The target was an AMP-binding enzyme C-terminal domain-containing protein from Bilateria.

Target sequence: MLKVDYHDAVFVVGALDETLILRGMRYHPIDIENSVMRAHKRIAECAVFTWTNLLVVVAELDGPETEALDLVALITNTVLEEHHLIVGIVVIADPGTVPINSRGEKQRMHLRDGFLADQLDPIYVAYNM

Starting minibinder sequence: SKLAILIAFLNLMLTRLRKAKDLDKALRIASTIIDTLAKQANSYSPEERRIFDEVSPEVLERIREIIRAIEERESQ

Folding the sequences together gives this model.
Amino acid sequence: MLKVDYHDAVFVVGALDETLILRGMRYHPIDIENSVMRAHKRIAECAVFTWTNLLVVVAELDGPETEALDLVALITNTVLEEHHLIVGIVVIADPGTVPINSRGEKQRMHLRDGFLADQLDPIYVAYNM
Amino acid sequence: SKLAILIAFLNLMLTRLRKAKDLDKALRIASTIIDTLAKQANSYSPEERRIFDEVSPEVLERIREIIRAIEERESQ
């Protein structure tokens, strides 16, 4: 069992518009997600959230699992170049992993809860910090 | 702290490793954990490095135990 004293607060602020707060700055998840979606045609869906002050990107890979590592690098570089943000964790998952309600709205906090509870069954998880 | 965040991540990954459905997936998860530990080895202050040096072998032993259990399951 790993034991840790957590000295840093986890700042995940789900404002009404799901604004992300990283290092005291506000970001809009949709802008980051759109950049990622544009980067590769095999990314079927993308959602972002924060955990322990890290930006987490969940991307659905519609393609062979062997492409997952290339997607990690592509996603990380795209977000750094376009938003000047370091992606702390990249999660590559199967299509349908990002929950979307009947209004077409991504349920980012449900996704975060599922990730932390090990309910997503991702193809690959990368730690970039 | 940076080390506290790493340990939270390692706990998540060990949980994923314990639940891996087959050896191929388990080895990929284990490889990610091992590579992460290697990348992090020189990233900490002296106080945190002591803790890291205690944690890293424990994580590696836990990986070994889990992989061995999965190998035994799949050989049946």
């Amino acid at each position: 069992m790993l034991k840790v004293d957590y000295h840093d607060a986890v700042f995940v602020v789900g404002a009404l518009d799901e604004t992300l707060i990283l290092r005291g700055m506000r970001y809009h998840p949709i802008d980051i997600e759109n950049s990622v979606m544009r980067a590769h045609k095999r990314i079927a869906e993308c959602a972002v959230f924060t955990w322990t002050n890290l930006l987490v990107v969940v991307a659905e890979l519609d393609g062979p699992e062997t492409e997952a590592l290339d997607l990690v690098a592509l996603i990380t570089n795209t977000v750094l170049e376009e938003h000047h943000l370091i992606v702390g964790i990249v999660v590559i998952a199967d299509p349908g992993t990002v929950p979307i309600n009947s209004r077409g709205e991504k349920q980012r906090m449900h996704l975060r809860d599922g990730f932390l509870a090990d309910q997503l069954d991702p193809i690959y998880v990368a730690y970039n910090m | 702290s940076k080390l506290a965040i790493l340990i939270a991540f390692l706990n998540l990954m060990l949980t994923r490793l314990r639940k891996a459905k087959d050896l191929d997936k388990a080895l990929r998860i284990a490889s990610t954990i091992i590579d992460t530990l290697a990348k992090q080895a020189n990233s900490y202050s002296p106080e945190e490095r002591r803790i890291f040096d205690e944690v890293s072998p424990e994580v590696l032993e836990r990986i070994r135990e889990i992989i061995r259990a999965i190998e035994e399951r799949e050989s049946q």

Nothing was measured in a lab; every structure and every effect described here was a computed prediction.

## Round 1: positions 9 and 58

F9->M with E58->Q was expected to hurt, so the starting design remained the parent. In helix 1, F9 had nestled against target I89, V125 and Y127, while E58 in helix 3 only grazed target M1. The variant could not be placed reliably. Losing an aromatic ring from that hydrophobic patch seemed the likelier cause.

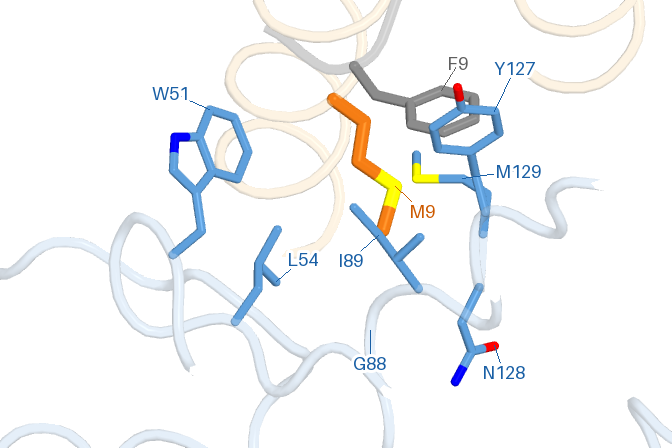
F9->M near target W51, I89 and Y127, with the old side chain gray, the new one orange and target residues blue. Throughout, dashed lines are the polar contacts of just the one model drawn; the text counts only contacts that most of the models share.

## Round 2: positions 5 and 12

I5->T and L12->R were expected to hurt badly and were dropped. I5 had rested on target T52 and L54, and L12 on target W51 and L116. No dependable binding mode emerged, plausibly because a hydroxyl and a charge suited these largely nonpolar surfaces poorly.

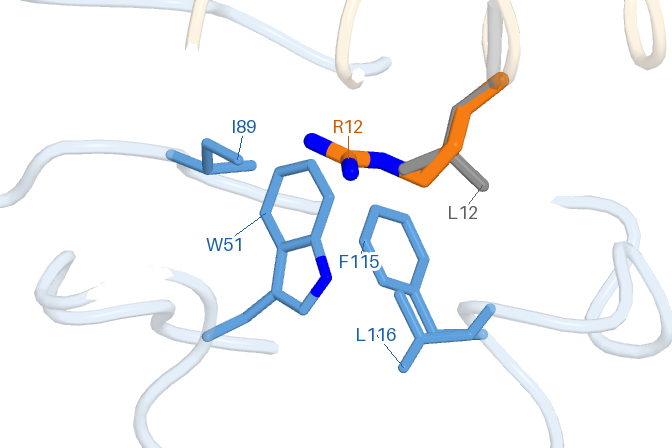
L12->R, laid onto the parent's pose, with target W51, I89, F115 and L116.

## Round 3: positions 4 and 16

Pairing A4->P with R16->Y was expected to hurt severely, and the parent stood. A4 had no consistent partner, but R16 had lain along target D118, P122 and V125, hydrogen bonding to the P122 backbone. The variant's placement was uncertain. Proline may have disturbed helix 1, or tyrosine may have forfeited that bond.

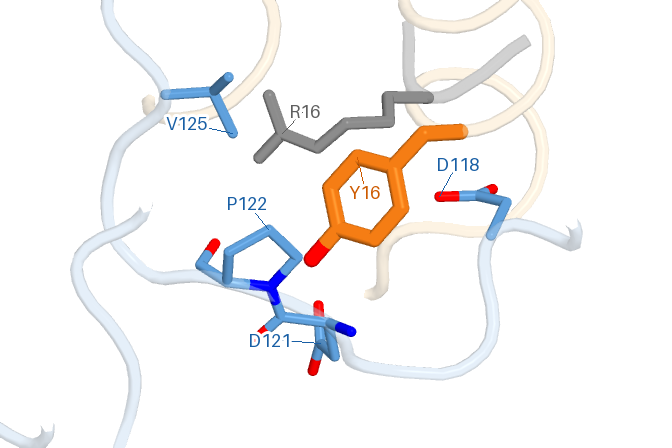
R16->Y, laid onto the parent's pose, with target D118, P122 and V125.

## Round 4: positions 5 and 6

I5->V and L6->F were expected to help, and both entered the parent. Their partners stayed the same: target T52 and L54 for position 5, and target Y127 for position 6. Phenylalanine perhaps met the tyrosine ring more fully while valine preserved a nonpolar contact, but neither change was tested alone.

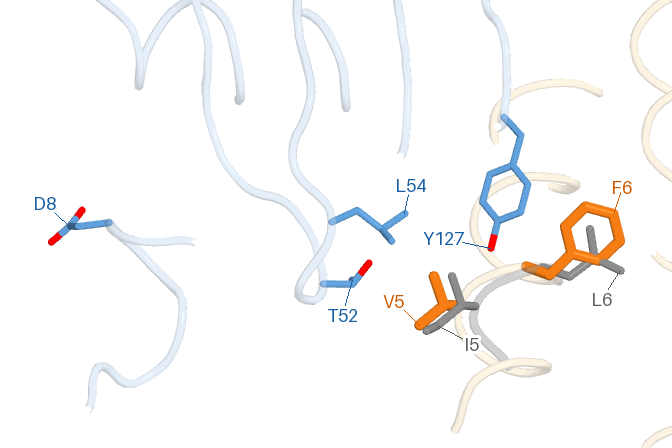
I5->V and L6->F beside target T52, L54 and Y127.

## Round 5: positions 15 and 19

Together, T15->L and K19->F were expected to hurt greatly, and neither was kept. Both original residues had met target D118, T15 by direct contact and K19 through a salt bridge. The new complex was poorly defined. Surrounding a carboxylate with greasy side chains may have been the problem.

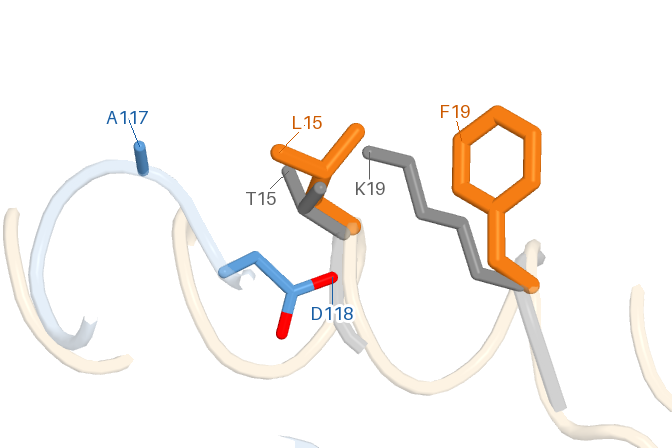
T15->L and K19->F, laid onto the parent's pose, with target A117 and D118.

## Round 6: positions 36 and 40

T36->W with Q40->E was expected to hurt badly and was discarded. These helix 2 residues had leaned on target Y127, and Q40 had hydrogen bonded to the target M129 backbone. With no trustworthy pose, the reasons were speculative: tryptophan could have crowded the site, and glutamate lacked the amide's hydrogen bond donor.

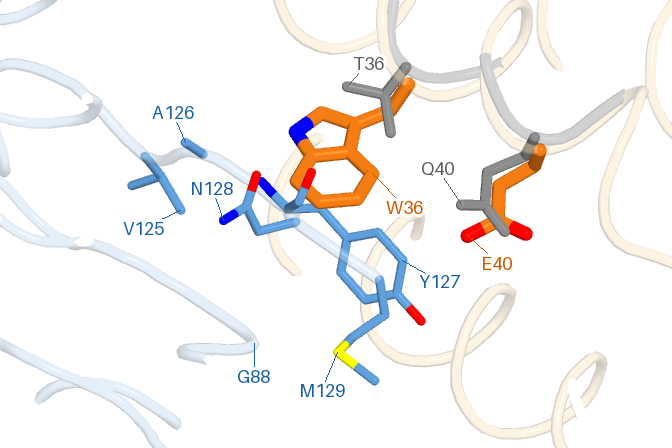
T36->W and Q40->E, laid onto the parent's pose, with target Y127 and M129.

## Round 7: position 32

On its own, T32->N was expected to help greatly, and it was carried forward. Threonine had only brushed target Y124 and V125. Asparagine lay against Y124 and hydrogen bonded both to it and to the V125 backbone, suggesting that its amide fastened helix 2 to this target strand.

The pose also shifted. Binder K25 gained a hydrogen bond to the target P122 backbone, while K19 lost its salt bridge to target D118, R16 left target V125, and T36 left target Y127.

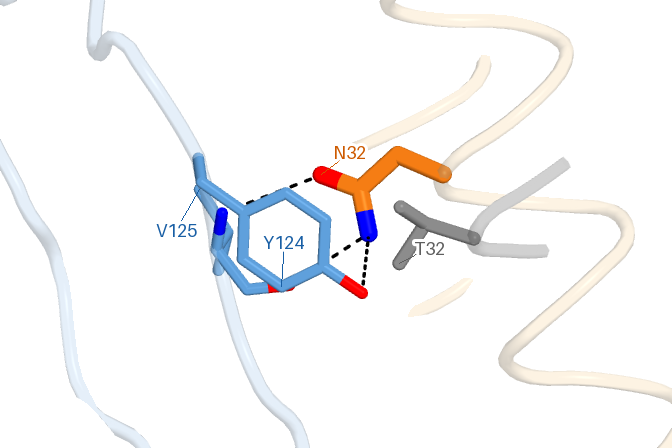
T32->N beside target Y124 and V125.

## Round 8: positions 12 and 25

L12->V and K25->Y were expected to hurt severely, leaving the parent unchanged. L12 had sat among target W51, F115 and L116, and K25 had bound target D121 through a salt bridge alongside its bond to the target P122 backbone. The variant found no convincing placement. Valine may have been too short, and tyrosine could not supply the charge.

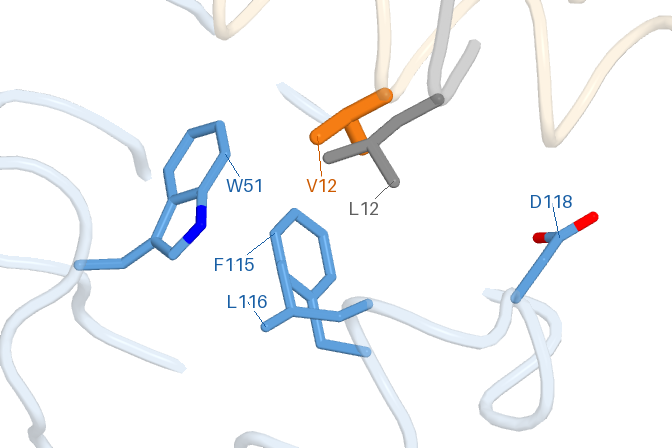
L12->V near target W51, F115 and L116.

## Round 9: positions 8 and 43

Combining A8->E with S43->K was expected to help, and this became the parent. E8 kept alanine's contact with target W51, perhaps covering more of the ring with its longer side chain. K43 skimmed target N128 and M129, where serine had skimmed only M129. These small differences did not clearly explain the gain.

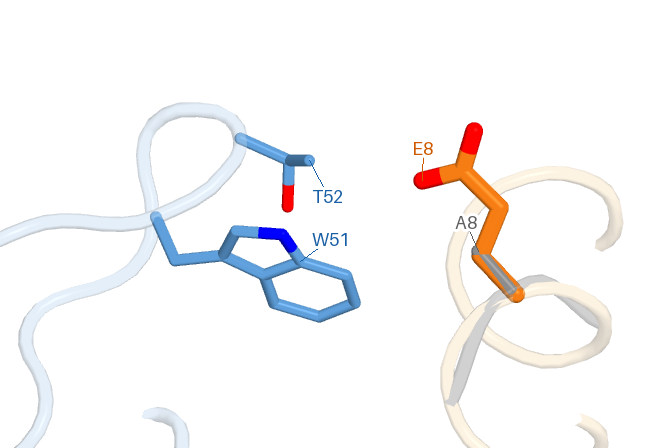
A8->E beside target W51 and T52.

## Round 10: positions 6 and 25

F6->W plus K25->L was expected to hurt greatly and was set aside. F6 had contacted target Y127, and K25 had held target D121 and the P122 backbone. No reliable pose resulted. A second setback on replacing K25 pointed toward its charged tip, although tryptophan's bulk could also have been responsible.

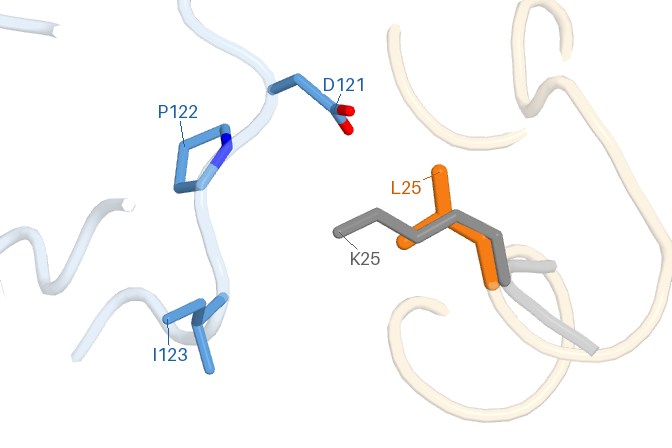
K25->L, laid onto the parent's pose, with target D121, P122 and I123.

## Round 11: position 13

M13->L alone was expected to hurt badly, so methionine stayed. Leucine still touched target V125, though binder V5 lost its contact with target L54. The contacts hardly accounted for so large an effect. Possibly the flexible, unbranched methionine let helix 1 settle in a way leucine could not.

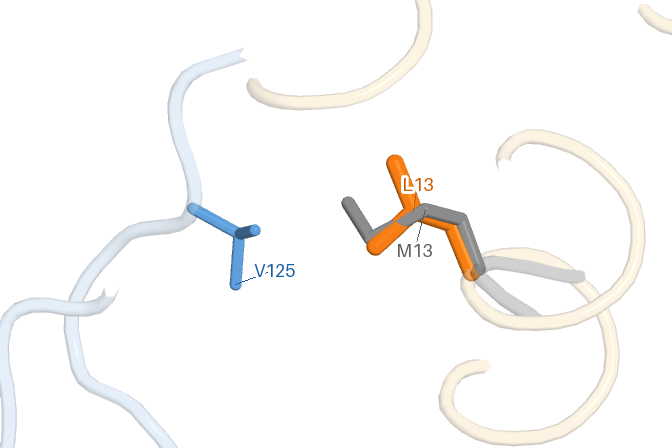
M13->L beside target V125.

## Round 12: position 2

K2->R was expected to make little difference and was not adopted. Lysine had made glancing contact with target Y127, and arginine did likewise with target Y127 and M129. That fitted a conservative swap at the rim of the interface.

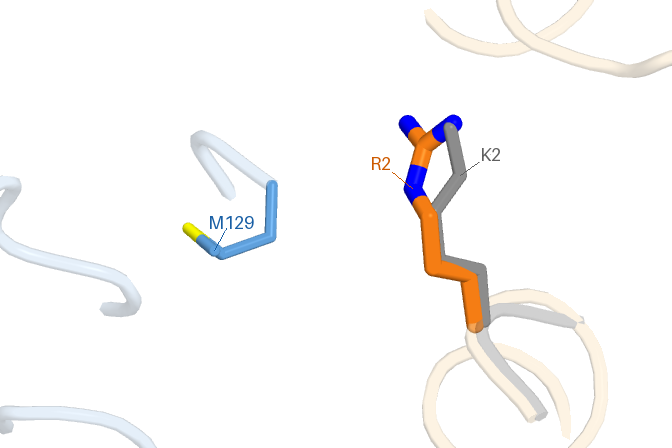
K2->R near target M129.

## Round 13: positions 16 and 32

R16->K and N32->E were expected to hurt severely, and both were dropped. R16 had contacted target D118 and bonded to the target P122 backbone, while N32 had bonded to target Y124 and the V125 backbone. The variant's position remained unresolved. Lysine may have lacked arginine's reach, and glutamate could not donate hydrogen bonds as asparagine could.

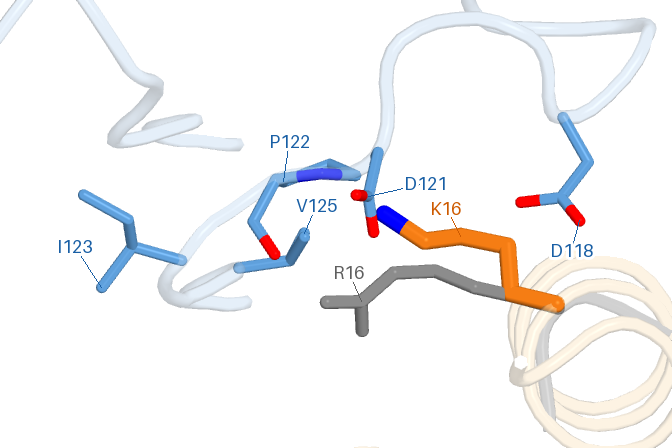
R16->K, laid onto the parent's pose, with target D118, D121 and P122.

## Round 14: positions 6 and 16

F6->T with R16->F was expected to hurt, and the parent was retained. T6 stayed against target Y127 and added hydrogen bonds to it. F16 lay on target F115, D118 and P122 but lacked arginine's bond to the P122 backbone. Binder V5, K19 and T36 gained contacts with target T52, D118 and Y127, respectively. These additions apparently could not make up for the lost ring at position 6, the lost arginine, or both.

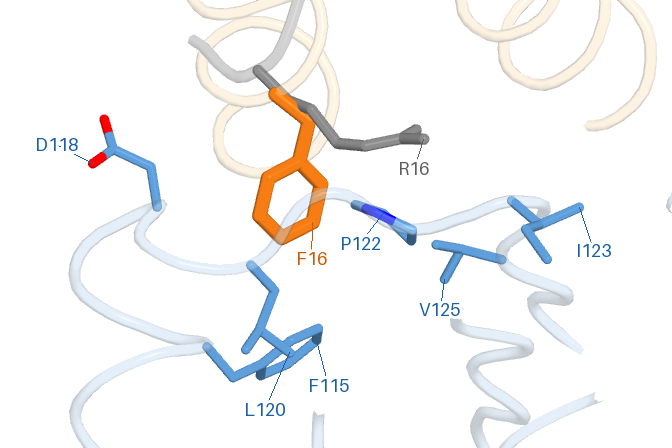
R16->F among target F115, D118 and P122.

## Round 15: positions 12, 13, 19 and 21

As a group, L12->V, M13->L, K19->L and K21->A were expected to hurt greatly, and none was kept. V12 lost target W51 and only grazed target F115 and L116, while L13 remained on target V125. L19 pressed closer to target D118, A21 in the loop gave up a faint contact with target D121, and K25 lost its bond to the target P122 backbone. M13->L had been damaging alone and might have sufficed here.

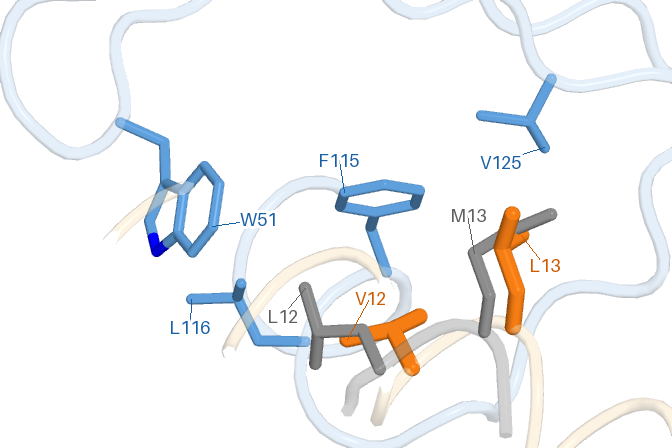
L12->V and M13->L near target W51, F115, L116 and V125.

## Round 16: positions 19, 24, 40 and 58

K19->N, D24->R, Q40->N and E58->I were together expected to help, and all were kept. N40 preserved glutamine's contact with target Y127 and its bond to the target M129 backbone. N19, R24 and I58 had no lasting target partners.

The pose moved, giving binder R16 and K25 salt bridges to target D118, and R28 one to target D121. In exchange, F9 left target W51, R16 lost its bond to the target P122 backbone, and K25 released target D121. The rearranged charge pairs may have driven the gain, but no single change could be credited.

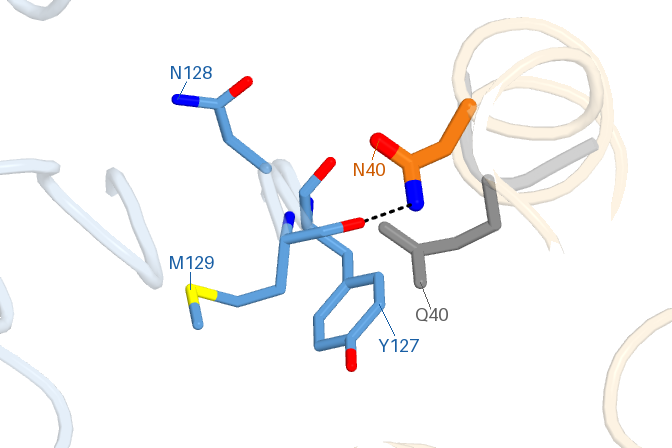
Q40->N, with the old binder laid onto the new pose, beside target Y127, N128 and M129.

## The best design and what the predictions favored

Round 16 gave the best design, predicted to be far better than the start. It carried I5->V, L6->F, A8->E, K19->N, D24->R, T32->N, Q40->N, S43->K and E58->I.

Final sequence: SKLAVFIEFLNLMLTRLRNAKDLRKALRIASNIIDTLAKNANKYSPEERRIFDEVSPIVLERIREIIRAIEERESQ

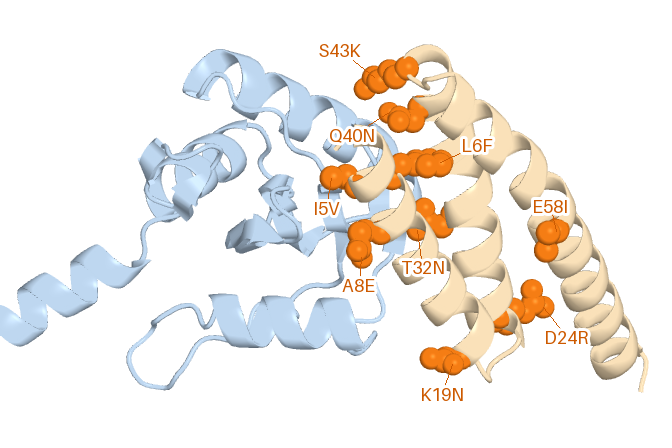
The final complex, with the target pale blue, the binder pale orange and side chains that differ from the start as orange spheres.

The predictions favored a hydrophobic face on helix 1: V5 on target L54, aromatic F6 and F9 around target Y127, with F9 also reaching target I89 and V125, and leucine at position 12 against target W51, F115 and L116. Opposite target V125, position 13 clearly preferred methionine to leucine.

On helix 2, they favored amides able to hydrogen bond to the target backbone, with N32 at target V125 and asparagine or glutamine at position 40 facing target M129. N32 was the only gain traced to a single change. In the final model, binder D35 and T36 also engaged target Y124, and K43 bonded to target N128. Positive side chains at binder positions 16, 25 and 28 complemented the target's acidic D118 and D121.

The predictions disfavored variants that shortened or charged L12, removed the ring of F6 or F9, replaced R16 or K25, put glutamate at 32 or 40, made both 15 and 19 hydrophobic, or introduced proline at 4 or tryptophan at 6 or 36. Each of those changes came with another, so these warnings were less certain than the one against M13->L.